Q: What is the target, and which two sequences does the discussion start from?

A: The target is a protein-tyrosine-phosphatase from Candidatus Prometheoarchaeum syntrophicum, and the sequence may be one domain of it. Enzymes of this class remove phosphate from tyrosines in proteins. The binder is a nanobody, and both chains are numbered sequentially from their first residue. The structures and rankings here all come from computation on modelled interfaces; no experiment has tested them.

Target: MGITMNRLKNAMDIGIVCIDNTKLSPVAAVLFRSYALQSNIPKVRDIQFYDAGYKRGGEVANSAKGFLQTQGFGTTYMLESRRIDKQWIKSKDIILTMDKFIKRDIIYDYPLVHQDLKEKVFTLTEIAGIQEKIRDPGENYEEDLDSVFLLIDKCCKKIIKKLEQAN

Starting binder: QVQLVETGGGLVQAGGSLRLSCAASGNYFSIFFMGWFRQAPGKQRELVAAIFEFMPPLYADSVKGRFTISRDNTKGSVYLQMNSLKPEDTAVYYCAAFEFQHGGKIERYWGRGTQVTVSS

A model of the two together, with the target as the first chain:
């Protein structure tokens, strides 16, 4: 079930996956990059973070941009949205999903791509050690996304600490 | 490509002040992070102070209230005013600038460093 210390120690390319890459994974990627770049552990500062959607890519939503702007980030952190594919999955050392359903579906849909997918695909909260669940609305309207973004922020901080501790 | 040149280091007695300057040259208009790191002998390079785009400046706890970072975007320069210096501030100070590149990768540019030595 849990991620190995060796994988945490050696990870350099970390993927972050939500349903459509318009809200949750773009926010998580910016937060991860910010906290990693501030780390006093050189290896952690070098980690690269990549966001993508499980079902599709799309334009980054105004709710995600608005939250990030209140945290002091401009739009220069926002990547072109994209969907995961076989090569994207293969190139990541760890893949963090917003919920257990995306985790399950990646492992199911790509079993011939990687023998070790169960060893590198985890939910964000599972790695953070947080019991609360992230609810990913996809393209649907969700009026309380700020609370979800704040939970993601908490997870990002805890995961960066885990990466530092492994190094 | 971005090149960074630090100036302003030197020897100073405890309680004194120094002002570090970092001049950026090249294509620096896509830099989203500029700041100062320091490395004491036998230690890893640590963050001292930084400016993200619209955020208030960030400071290491050990320098809060004593150091002030500022930025001149028209010149691509960043400055570190260091007051109330202590012997434990002795280190090589590096200017850093981080650029968000096409494809999602962050490029990191470092200056050569400037020595700050604080004697007691």

Q: What does the starting interface look like?

A: In the model, the nanobody covers target helix residues such as R33, L37, R45 and D46, strand residue Q48, and the loop around G72, F73 and G74. The site mixes greasy patches with charges. Binder F32 (CDR1) lies against target L37 and Y77, F52 and M55 (CDR2) reach F73, and I106 (CDR3) sits on R33 and L37. Binder R108 forms a salt bridge with target D46.

Q: The first round combines E53P in CDR2 with G104N and K105R in CDR3. What happens?

A: This combination ranks lower, so the starting design remains the template. E53 hydrogen-bonds to the backbone of target G74 and to T76, while G104 and K105 make only light contact around Q48. None of the three new residues is placed reliably in the model. One plausible factor is that proline's side chain cannot hydrogen-bond as glutamate's does, but the round doesn't separate the three substitutions.

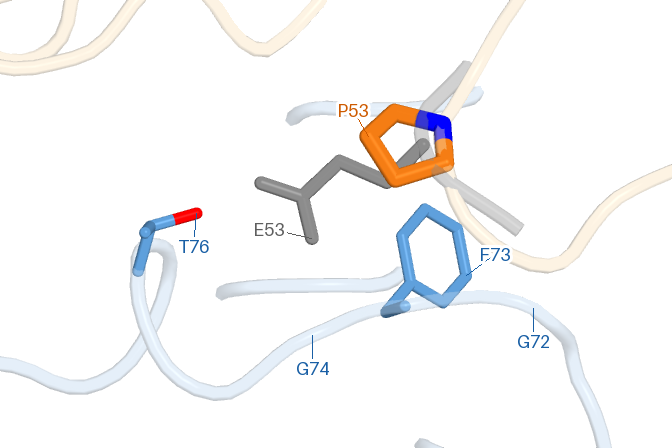
E53P near target G72, F73, G74 and T76, with the variant laid onto the earlier design's pose; the old side chain is gray, the new one orange and the target blue. In every panel, a dashed line is a polar contact in that particular model; the discussion ignores those that don't recur across predictions.

Q: Next come S30R in CDR1, F54N in CDR2, and F100L with G104N in CDR3. How does this set fare?

A: It ranks higher and becomes the template. R30, like S30, has no steady contact. N54 gives up most of F54's packing on target G72 and G74, and L100 keeps Y77 but loses R33 and L79. N104 gains the most: its side chain hydrogen-bonds to D51 and to the backbone of E80, and its own backbone bonds to R33. Asparagine's polar side chain, which glycine lacks, may help here, though credit belongs to the set.

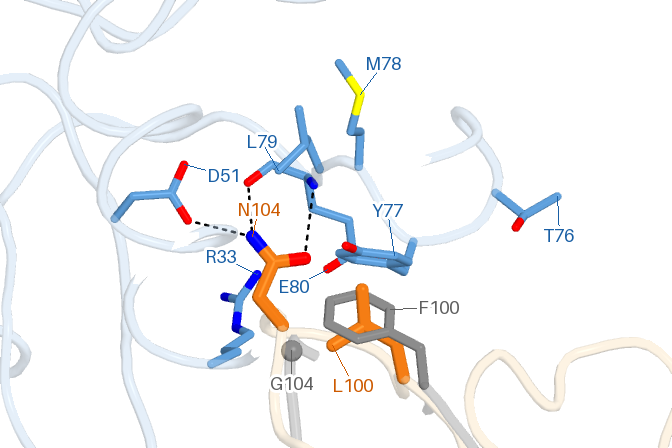
G104N and F100L near target R33, D51, T76, Y77, M78, L79 and E80.

Q: What does F33L do in CDR1, as a lone substitution?

A: F33L ranks lower, and the template stays. F33 packs on target L37, whereas L33 has no dependable placement. The loss of that contact fits the result, but leucine is greasy too, so side-chain chemistry alone doesn't settle the matter.

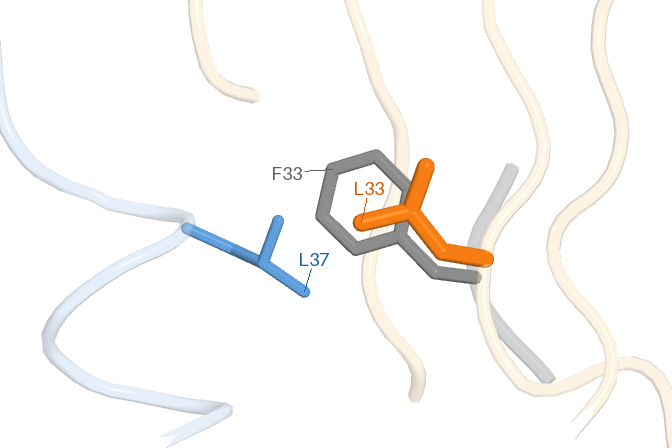
F33L near target L37.

Q: Now F32L in CDR1 is paired with R108K in CDR3. Does the ranking move?

A: Hardly: the pair ranks about level, and the template is unchanged. L32 keeps F32's contact with target Y77 but loses L37. K108 reproduces what R108 does, with a salt bridge to D46, a hydrogen bond to the backbone of R45, and packing on D46. Lysine and arginine are both positively charged, which probably explains why the bridge survives.

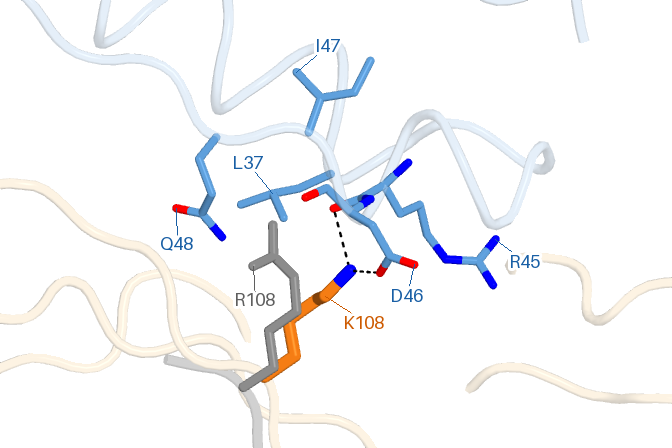
R108K near target L37, R45, D46, I47 and Q48.

Q: And F29S in CDR1 with K105R in CDR3?

A: Again there is no real change, and the template stays. Neither F29 nor S29 has a steady target contact. K105 packs on target Q48; R105 does the same and adds a hydrogen bond to Y50. That extra bond suits arginine's larger polar group, yet it doesn't lift this pair.

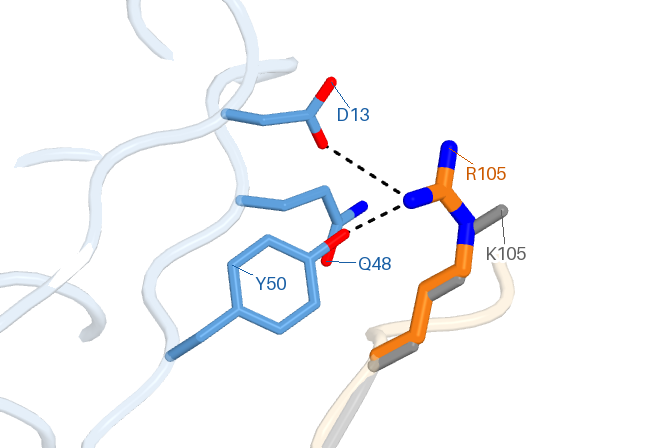
K105R near target D13, Q48 and Y50.

Q: What about F52D and E53F in CDR2, together with L100P in CDR3?

A: The trio ranks lower and is not adopted. F52 packs on target S34, E53 hydrogen-bonds to T76 and the backbone of G74, and L100 packs on Y77. None of the replacements is positioned with confidence. Phenylalanine cannot make E53's side-chain hydrogen bonds, which may contribute, but the three effects cannot be told apart.

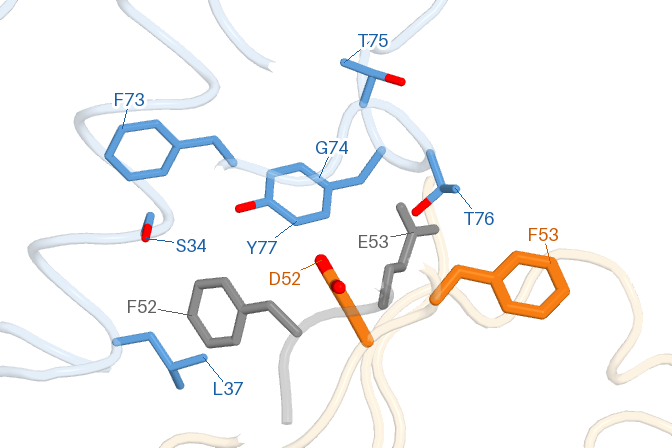
E53F and F52D near target S34, L37, F73, G74, T75, T76 and Y77.

Q: Three CDR3 substitutions follow: H102S, K105R and R108K. Where does that leave the design?

A: It ranks higher, and all three enter the template. S102 largely gives up H102's hydrogen bond and packing at target E80, and N104 loses its backbone bond to R33. R105, however, gains a salt bridge with D13 and a hydrogen bond to Y50 while still packing on Q48. K108 keeps its bridge to D46 and its bond to the backbone of R45. A likely benefit is the new pairing of opposite charges at D13, though the round doesn't isolate it.

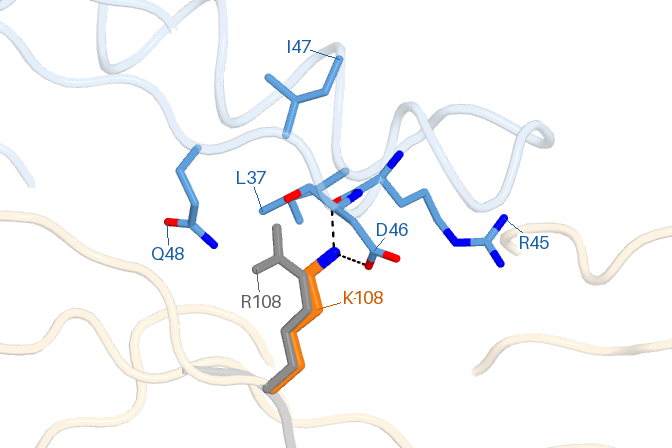
R108K near target L37, R45, D46, I47 and Q48.

Q: G103R is tried alone in CDR3. What does a large, charged residue do there?

A: It ranks lower, so G103 stays. R103 does find partners: a salt bridge with target D51 and hydrogen bonds to N21, R33 and E80. Meanwhile N104 loses its hydrogen bonds to D51 and the backbone of E80, and R105 loses its salt bridge with D13. The inference is that the bulky arginine disturbs its neighbours, and that its own contacts don't make up for it.

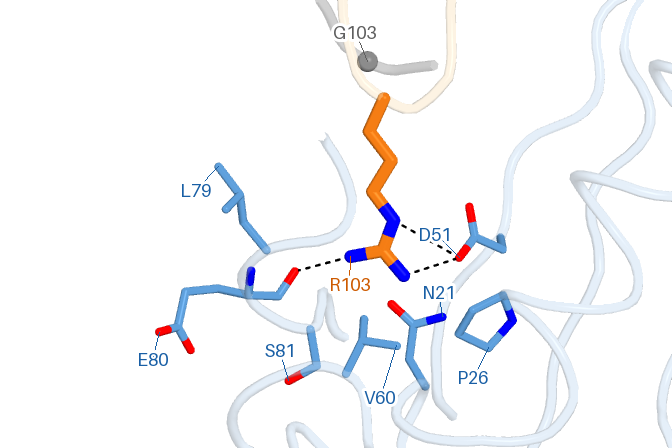
G103R near target N21, P26, D51, V60, L79, E80 and S81, with the old binder laid onto the new pose.

Q: F29S returns, this time with I31A, also in CDR1. What is the result?

A: The pair ranks higher and joins the template. Neither position has a steady target contact before or after. Elsewhere, E53 now packs on target F73, while N54 packs on G72 and pairs with it backbone to backbone. How two residues off the interface would produce this is not clear from the contacts.

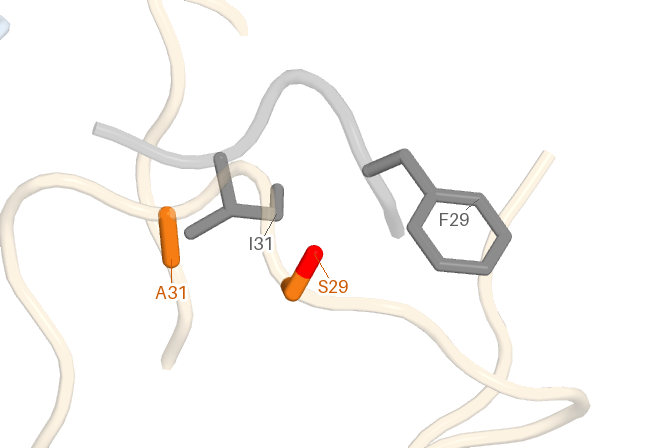
I31A and F29S, with no target residue close enough to be drawn.

Q: Then L100I, G103N, N104S and I106L are made together in CDR3. Better or worse?

A: Worse: the set ranks lower, and the template holds. I100 packs on target R33 and Y77, and L106 keeps L37 but loses R33. S104 still bonds to D51 but no longer to the backbone of E80, and N103 loses G103's backbone bond to E80. R105's salt bridge with D13 also disappears. That lost charge pairing may matter, even though F32 gains packing on V30, R33 and F73.

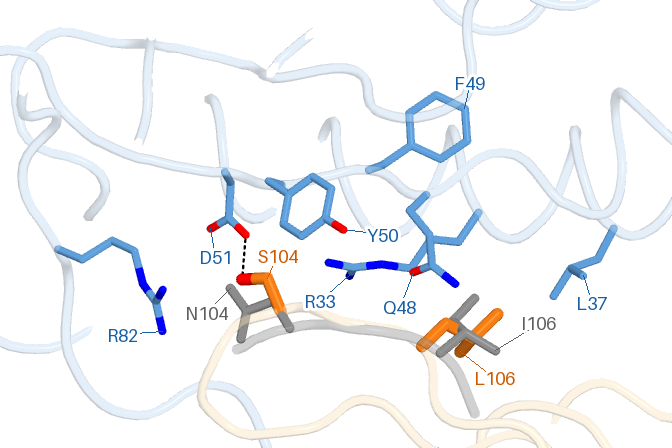
N104S and I106L near target R33, L37, Q48, F49, Y50, D51 and R82.

Q: E53P is tested again, now with P56V in CDR2 and Q101N in CDR3. Does it do any differently?

A: This time the set containing it ranks higher, and all three substitutions are kept. E53's hydrogen bond to the backbone of target G74 is replaced by P53's packing on G74. V56 newly packs on G72, and N101 only grazes L79. Valine's greasy side chain may suit the loop surface at G72. With different partners and a different template, the two E53P rounds don't contradict each other.

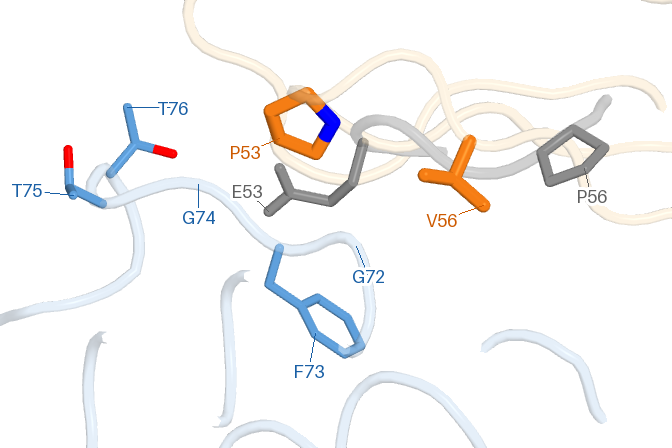
E53P and P56V near target G72, F73, G74, T75 and T76.

Q: Next, F52L in CDR2 goes with G103D in CDR3. How do they rank?

A: Higher, and both are carried forward. F52 packs on target F73; L52 packs on F73 and G72. D103, like G103, has only a slight contact with Y50. Nearby, N54 now hydrogen-bonds to the backbone of Q69 and pairs backbone to backbone with G72. Leucine seems able to supply the greasy contact in less space, but D103's share is unresolved.

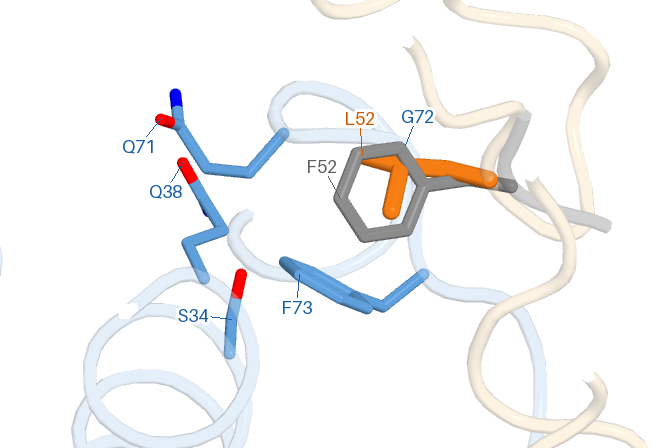
F52L near target S34, Q38, Q71, G72 and F73.

Q: What follows from L58Y in CDR2 plus R105T in CDR3?

A: The pair ranks far lower, and the template keeps L58 and R105. L58 makes only slight contact with target Q38, but R105 holds a salt bridge with D13, a hydrogen bond to Y50, and packing on Q48 and Y50. Neither replacement is confidently placed. Threonine has no charge with which to pair with D13, a probable part of the drop, though Y58 may share the blame.

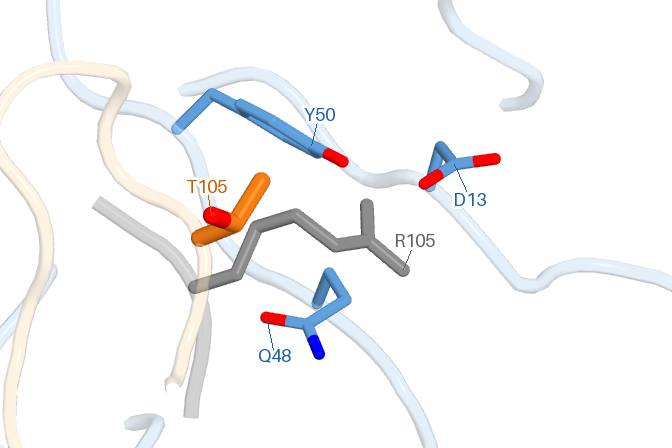
R105T near target D13, Q48 and Y50.

Q: And F32E in CDR1 with L52I in CDR2?

A: This is another large fall in rank, so neither is adopted. F32 packs on target V30, R33, S34, L37, F73 and T76, whereas E32 packs only on Y77. I52 loses L52's packing on G72 and F73 and barely reaches S34. A charged glutamate is probably a poor stand-in for an aromatic ring in such a greasy pocket, but I52 could also contribute.

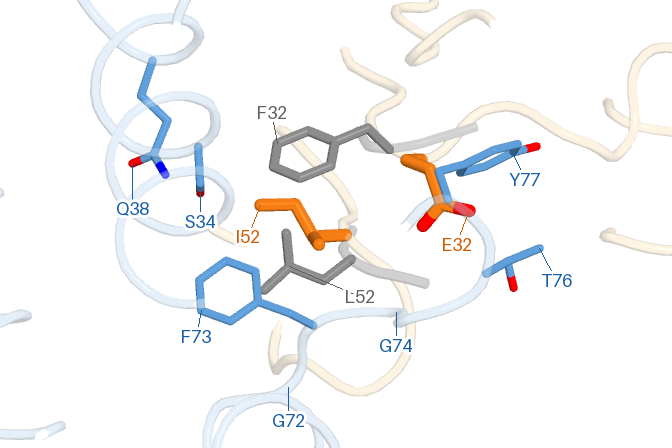
F32E and L52I near target S34, Q38, G72, F73, G74, T76 and Y77.

Q: L58H in CDR2 is combined with L100M and I106V in CDR3. These look milder; are they?

A: No, the trio ranks far lower, and the template is retained. Yet M100 still packs on target R33 and Y77, V106 keeps I106's contacts with R33, L37 and Q48, and H58 touches Q38 as lightly as L58 does. The visible loss is at F32, which no longer packs on V30, S34 or F73. The contacts at the changed positions don't explain so large a drop.

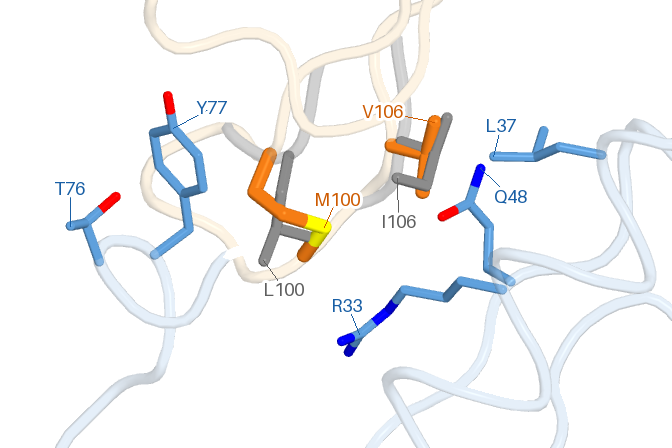
I106V and L100M near target R33, L37, Q48, T76 and Y77.

Q: F33L is tried by itself once more, on the current template. What now?

A: Here it ranks higher, and L33 enters the template. F33 packs on target L37 and Q38, while L33 has no steady contact, so the contacts don't explain the gain. The same substitution ranks lower on the earlier template, which suggests that its value depends on the surrounding residues.

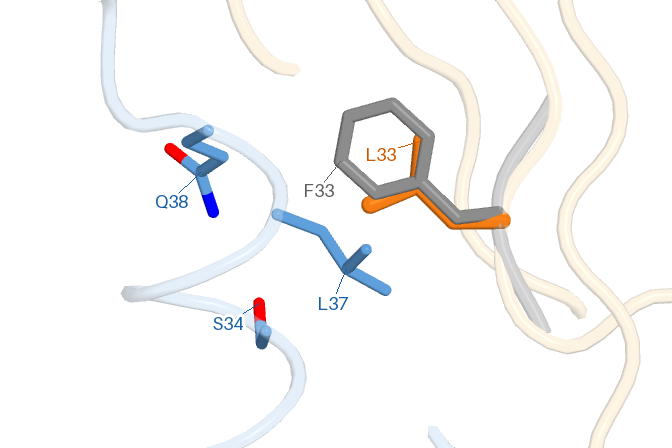
F33L near target S34, L37 and Q38.

Q: What does K108D do in CDR3, again alone?

A: It ranks lower, and K108 stays. K108 makes a salt bridge with target D46 and hydrogen-bonds to the backbone of R45; D108 has no steady contact. L33 gains packing on L37, without rescuing the rank. The likely reason is charge: aspartate would place a negative group near the negative D46.

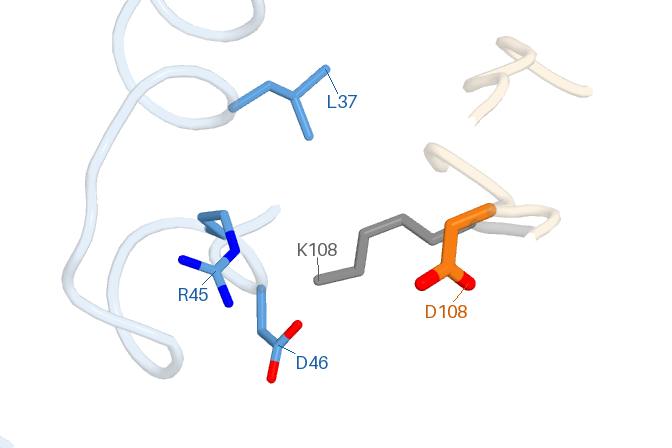
K108D near target L37, R45 and D46.

Q: Which design is the overall best, then?

A: It is the template that includes F33L, and it is predicted to rank far higher than the start, with a confidently modelled interface.

Best design: QVQLVETGGGLVQAGGSLRLSCAASGNYSRAFLMGWFRQAPGKQRELVAAILPNMVPLYADSVKGRFTISRDNTKGSVYLQMNSLKPEDTAVYYCAAFELNSDNRIEKYWGRGTQVTVSS

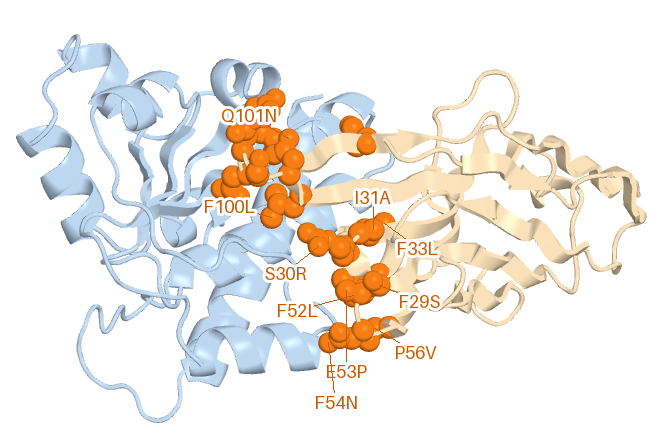
The whole final complex, with the target pale blue, the binder pale orange, and side chains that differ from the start shown as orange spheres.

Q: What does this target want from a binder?

A: The predictions favor a greasy core flanked by positive charges. At the core, F32 covers V30, R33, S34, L37 and F73 on the target. Leucine there ranks about level in an earlier pair, while glutamate appears in a pair that falls far. I106 and F98 also cover L37; leucine and valine at 106 appear only in sets that rank lower, so isoleucine is the safer choice, without proof that it is essential.

In CDR2, L52 suits G72 and F73, N54 supplies polar bonds to the loop, and V56 adds packing on G72. In CDR3, L100 covers R33 and Y77. These choices all arrived in groups, so their separate worth is unknown.

For charge, position 108 wants a positive side chain facing D46: lysine keeps the bridge that arginine makes, and aspartate alone lowers the rank. Arginine at 105 can reach D13, Q48 and Y50, though its benefit appears only in some combinations.

What to avoid is a negative charge at 108 and, judging from a single test, arginine at 103. Acidic residues at 32 and 52, threonine at 105, and tyrosine or histidine at 58 are also suspect, but only from combined changes. Positions 33 and 53 carry a wider lesson: the same substitution can rank lower on one template and higher, alone or in company, on another, so it is worth retesting as the surroundings change.